Side-chain replacements in a nanobody directed at a phage transcriptional protein

Target, a phage transcriptional protein from Gammaproteobacteria: MTAQPTQINLLNHHAAKRLRQLREQMALSRPKFADLLGIPPTTIKNYELGYREIGGGLFLLIANHPDLKQHIDWLLTGQAPSQIAEA

Starting nanobody: EVQLLESGGGEVQPGGSLRLSCAASGFTSSIISMSWYRQAPGKQREWVSTITRDGSATYAESVKGRFTISRDNAKNTLYLQMSSLRAEDTAVYYCATITEYRSGGRYSIEEYWGQGTLVTVKP

The site comprised target residues Q25 to L28, where a helix ran into a loop, the helical residues K32, D35 and L36, and a further patch at D67, Q70 and H71. The nanobody met the first stretch with all three CDR loops and framework residue W47, and reached the rest with CDR3. Both chains are numbered sequentially, without an antibody numbering scheme. All structures and binding changes were computed predictions, and none was measured. Each step modified the incumbent, the best design up to that point.

Step 1 combined Y107L and E111D in CDR3. Binder Y107 had rested against target L28, K32, D35 and L36, while E111 had hydrogen-bonded to target Q70 and H71. Following these replacements, the predicted complex was far less stable. No reliable pose emerged, so the loss of the aromatic ring and the shorter reach of aspartate both remained possible causes.

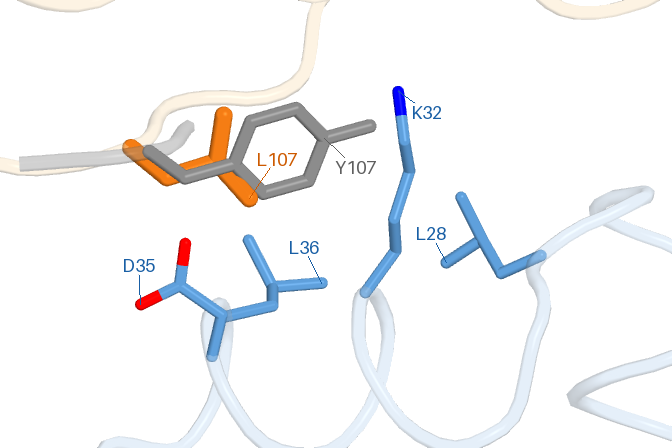
Y107L is shown beside target L28, K32, D35 and L36, with the old side chain gray, the new one orange and target residues blue. Here and below, any dashes link polar atoms that lie close in one sampled model; the discussion ignores those that don't recur across predictions.

Step 2 made the replacement T52I in CDR2, where threonine had only grazed target A27. The mutant was expected to bind less avidly than the incumbent. Its placement was uncertain, but the space beside the target loop may have been too tight for a larger, wholly nonpolar side chain.

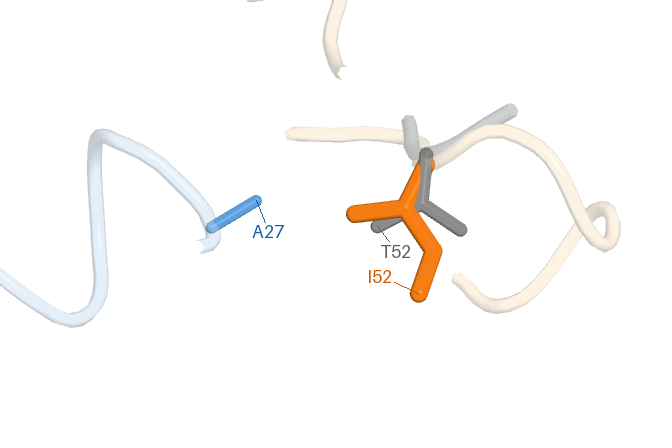
T52I is shown beside target A27.

Step 3 paired Y107N with I109L. The binder's tyrosine had covered target L28, K32, D35 and L36, and its isoleucine had lain against target M26, L28, L36 and D67. Edited this way, the nanobody was predicted to bind far less strongly, and its position could not be established. Small, polar asparagine probably sacrificed packing surface, and the different branching of leucine may have added to the cost.

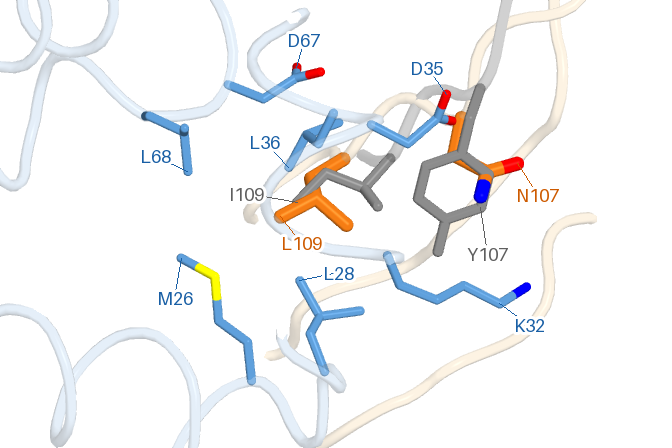
Y107N and I109L are shown with target M26, L28, K32, D35, L36, D67 and L68.

Step 4 introduced S33G in CDR1, where serine had hydrogen-bonded to the backbone of target M26. For this replacement, predicted binding was far higher, and the variant became the incumbent. Glycine only brushed target A27, but the pose shifted: binder I32 and T50 now met target A27, and binder T58 met target E24, while binder E111 lost both hydrogen bonds. Removing the side chain probably let CDR1 and CDR2 settle more closely around the target loop.

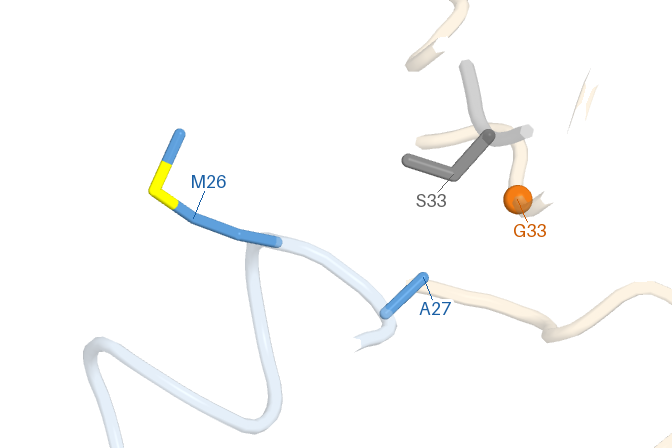
S33G is shown beside target M26 and A27.

Step 5 combined T58N and S108H. Binder T58 had leaned on target E24, and S108 had lightly touched target L36 and D67. The computed verdict was an impaired binder. N58 kept its contact, H108 hydrogen-bonded to target D67, binder E111 regained its bonds and binder Q44 reached target Q79, while binder I32 left target A27. These changes, mostly gains, did not readily explain the decline.

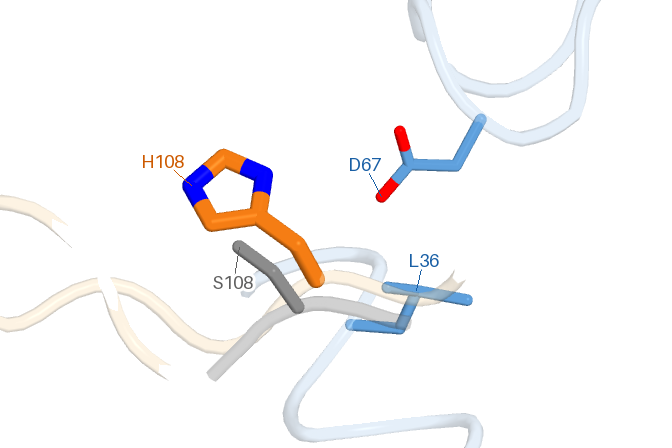
S108H is shown beside target L36 and D67.

Step 6 applied S108T alone to the same serine, at the fringe of target L36 and D67. Versus the incumbent, the variant was predicted to be the weaker binder. Threonine made equally marginal contact, and binder E111 recovered its bond to target Q70. The contacts offered no explanation, although a side chain larger than serine may have suited this part of CDR3 less well.

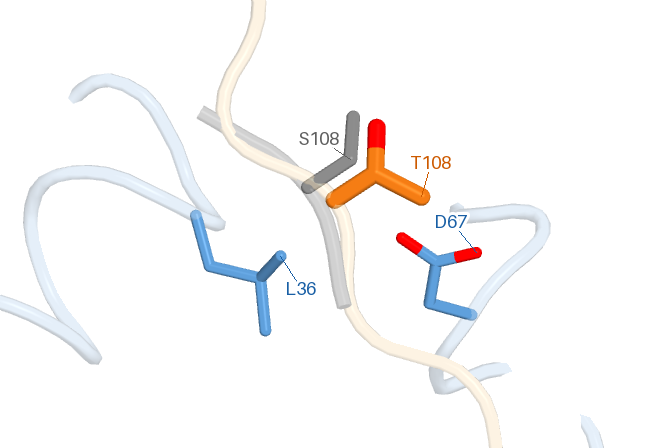
S108T is shown beside target L36 and D67.

Step 7 introduced Y107W, enlarging the ring that lay across target L28, K32, D35 and L36. Following this replacement, the modelled complex was much less stable. Tryptophan retained target K32 and D35 but lost both leucines, and the salt bridge from binder R102 to target D35 disappeared. Aromatic character was apparently insufficient without a shape that fitted against the leucines.

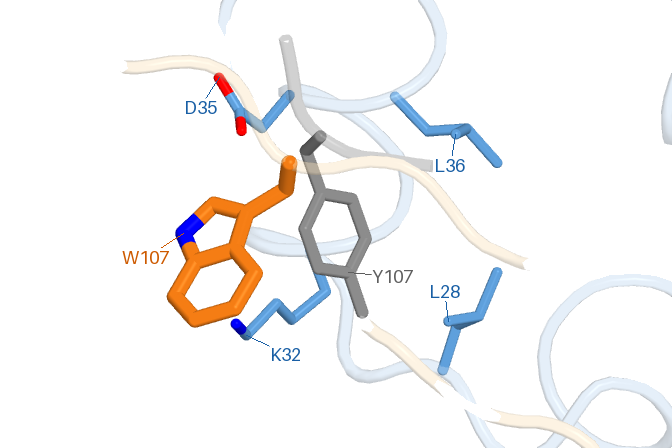
Y107W is shown with target L28, K32, D35 and L36.

Step 8 paired I32T with R102K. Binder I32 had contacted target A27 and L28, and R102 had formed the salt bridge to target D35. The mutant was expected to bind far less avidly than the incumbent and yielded no dependable structure. Threonine offered less nonpolar surface, while lysine kept the charge but lacked the reach and forked tip of arginine. Either could have been responsible.

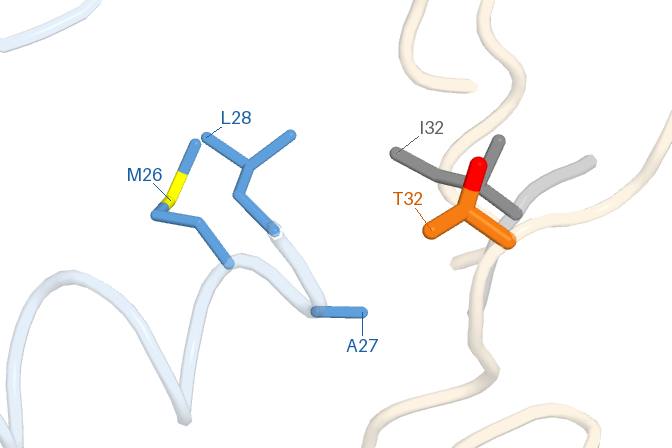
I32T is shown with target M26, A27 and L28.

Step 9 combined Y107R and I109F, replacing two CDR3 residues that had shared target L28 and L36. With these edits, the nanobody was predicted to bind much less strongly. The new contacts could not be assigned, but a charged group and a rigid, bulky ring may both have been hard to accommodate over the leucines.

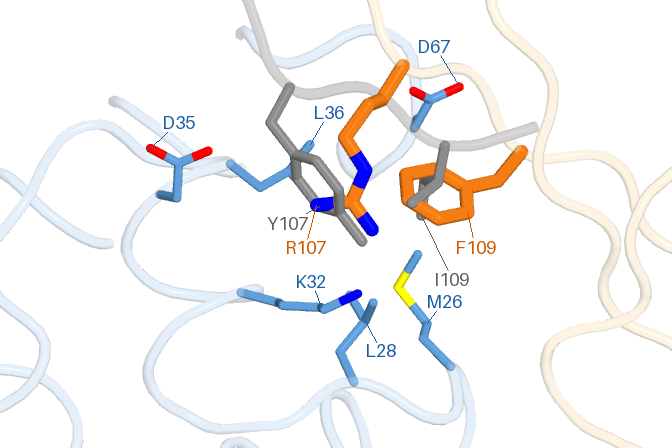
Y107R and I109F are shown with target M26, L28, K32, D35, L36 and D67.

Step 10 made the replacements R102Y and Y107F. Both original residues had engaged target D35, the arginine by charge and the tyrosine by packing. For this pair, computed binding was far lower, and the pose was unresolved. R102Y removed the charge needed for the salt bridge, a plausible cause, so the importance of the hydroxyl on binder Y107 remained unknown.

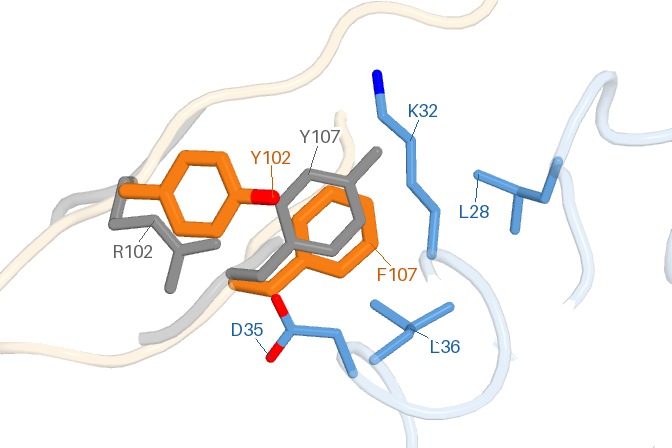
R102Y and Y107F are laid onto the earlier design's pose beside target L28, K32, D35 and L36.

Step 11 paired T52S with Y107R. In the incumbent, T52 sat against target A27, and Y107 spanned target L28, K32, D35 and L36. The predicted verdict was a severely impaired binder. R107 formed a salt bridge to target D35 but lost the tyrosine's packing, and binder R102 lost its own bridge. S52 scarcely reached target A27, while binder I32 and I109 parted from target A27 and L28, respectively. The variant appeared to have traded one salt bridge for another while giving up nonpolar contact.

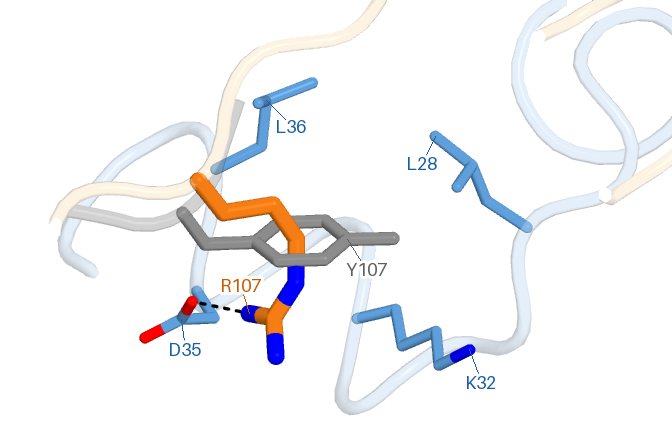
Y107R is shown with target L28, K32, D35 and L36.

Step 12 introduced Y107V alone, at the same contact with target L28, K32, D35 and L36. Versus the incumbent, this was predicted to be much the weaker binder, and it could not be placed reliably. Valine, although hydrophobic, was probably too short to cover the surface that the ring had occupied.

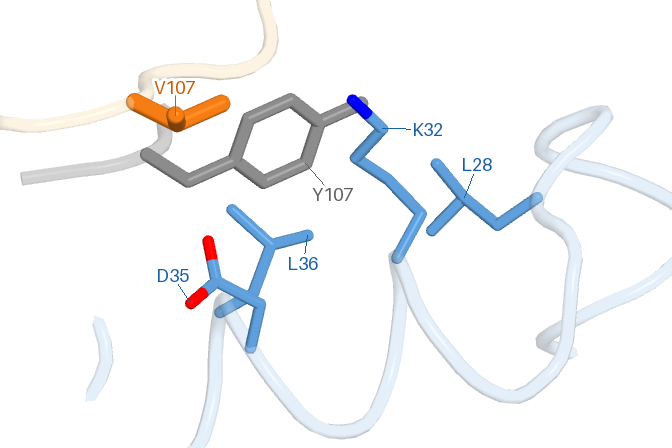
Y107V is shown with target L28, K32, D35 and L36.

Step 13 combined I109F and E110G. Binder I109 had nestled among target M26, L28, L36 and D67, whereas E110 had made no consistent contact. Following the two replacements, the predicted complex was far less stable, with no well-defined arrangement. Phenylalanine may have crowded the patch, or glycine may have loosened CDR3.

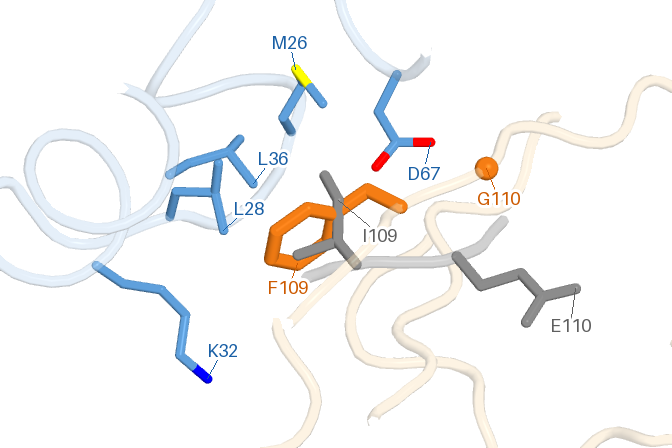
I109F and E110G are shown with target M26, L28, K32, L36 and D67.

Step 14 paired T50N with I109M. Binder T50 had hydrogen-bonded to the backbone of target Q25 and pressed against target Q25 and A27, while I109 had occupied the patch around target L28. The mutant was expected to bind far less avidly than the incumbent. Its contacts were indeterminate, but each replacement exchanged a compact, beta-branched side chain for a longer one, which may have spoiled a close fit.

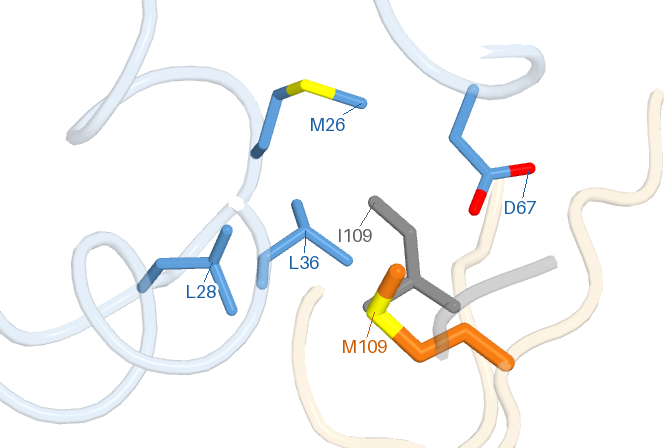
I109M is laid onto the earlier design's pose beside target M26, L28, L36 and D67.

Step 15 combined S56R in CDR2 with I98V in CDR3. The serine had no persistent target contact, and the isoleucine had touched target M26. So edited, the nanobody was predicted to bind more strongly, and both replacements were carried forward. V98 still met target M26, and R56 found no steady partner. Framework residues Y37 and Q44 gained contact with target Q25 and Q79, respectively, although binder T58 left target E24 and binder R53 approached the like-charged target K32. The smaller valine may have let the framework move closer, but its contribution was not separated from that of R56.

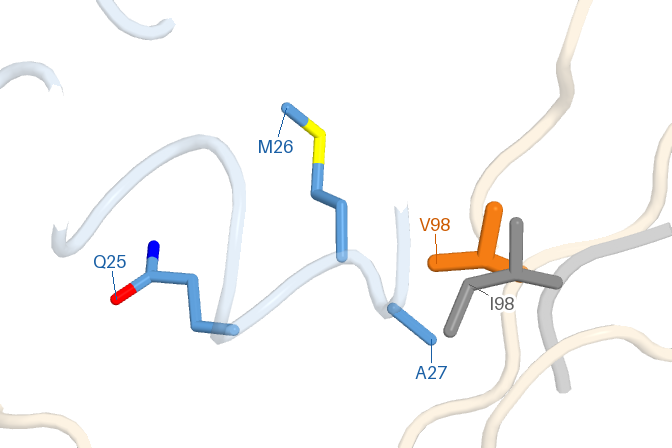
I98V is shown with target Q25, M26 and A27.

Step 16 introduced D54E in CDR2 and Y101R in CDR3, at positions without regular target contact. For this pair, predicted binding was about steady, and the incumbent was retained. Neither new side chain engaged the target, consistent with tolerant positions outside the interface.

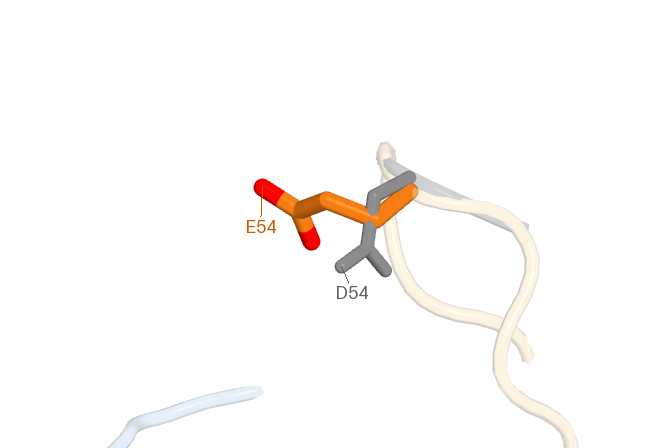
D54E is shown with no target residue close enough to be drawn.

Step 17 paired V98Q with E111W. Binder V98 had contacted target M26, and in this incumbent E111 again hydrogen-bonded to target Q70 and H71. The computed verdict was a greatly impaired binder. Q98 stayed against target M26, while W111 lay on target M26 and A85 in place of the hydrogen bonds. Binder Y37 and I109 lost contact with target Q25 and D67, respectively, and binder R53 moved clear of target K32. A polar amide beside methionine, the bulk of tryptophan or the missing bonds could each have contributed.

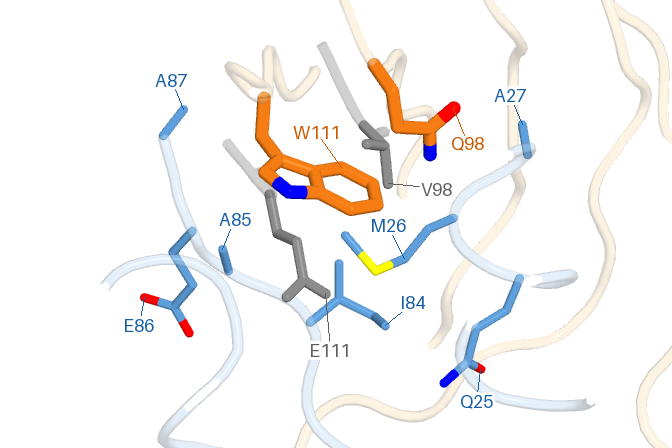
V98Q and E111W are shown with target Q25 to A27 and I84 to A87.

Step 18 combined Y101R and E110S, replacing two CDR3 residues that had no lasting contact with the target. Versus the incumbent, the variant was predicted to be the stronger binder, and it took over. Neither new residue made steady contact, so the interface did not explain the gain. Y101R had changed little alongside D54E, which hinted at a role for E110S or the combination, perhaps through loop shape or a more positive charge.

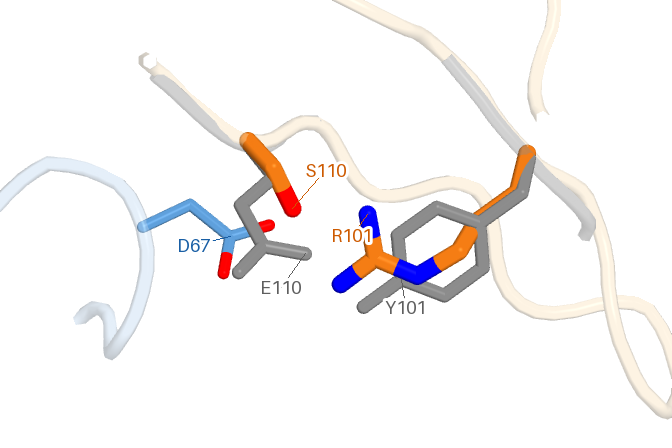
Y101R and E110S are shown with target D67.

The best design overall carried S33G, S56R, I98V, Y101R and E110S. Its interface was modelled with confidence, and its predicted binding was far better than that of the starting nanobody.

Final nanobody: EVQLLESGGGEVQPGGSLRLSCAASGFTSSIIGMSWYRQAPGKQREWVSTITRDGRATYAESVKGRFTISRDNAKNTLYLQMSSLRAEDTAVYYCATVTERRSGGRYSISEYWGQGTLVTVKP

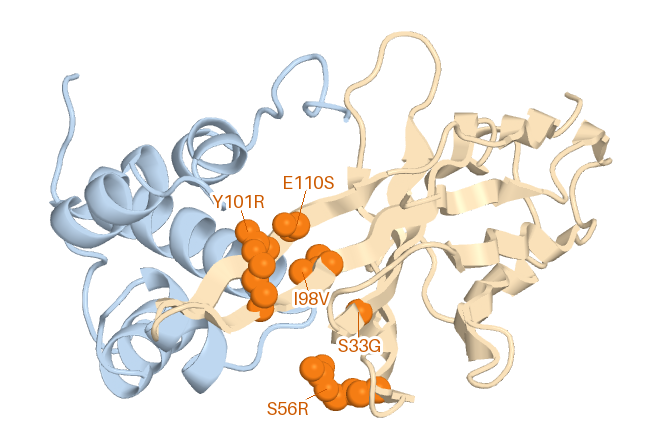
The whole final complex is shown with the target pale blue, the binder pale orange and the side chains that differ from the start as orange spheres.

Taken together, the predictions favored a binder that covered target L28 and L36 with tyrosine at position 107 and isoleucine at 109. Both tryptophan and valine at 107 were very costly on their own. Every variant at 109 also fared far worse, though always with a second replacement. Around this core, the favored design kept complementary polar groups: binder E100 against target K32, R102 against target D35, and E111 against target Q70 and H71.

Along target Q25 to L28, the predictions favored compact side chains, most clearly glycine at binder position 33, and threonine over isoleucine at 52. Binder I32, T50 and V98 completed this surface, with framework Y37 and W47 against target Q25, and framework Q44 and R45 against the target's C-terminal stretch. Binder positions 54, 56, 101 and 110 lacked steady contacts and accepted some polar or charged replacements. The predictions argued against enlarging binder S108, adding bulk beside the target loop, or giving up close nonpolar packing for a new hydrogen bond or salt bridge.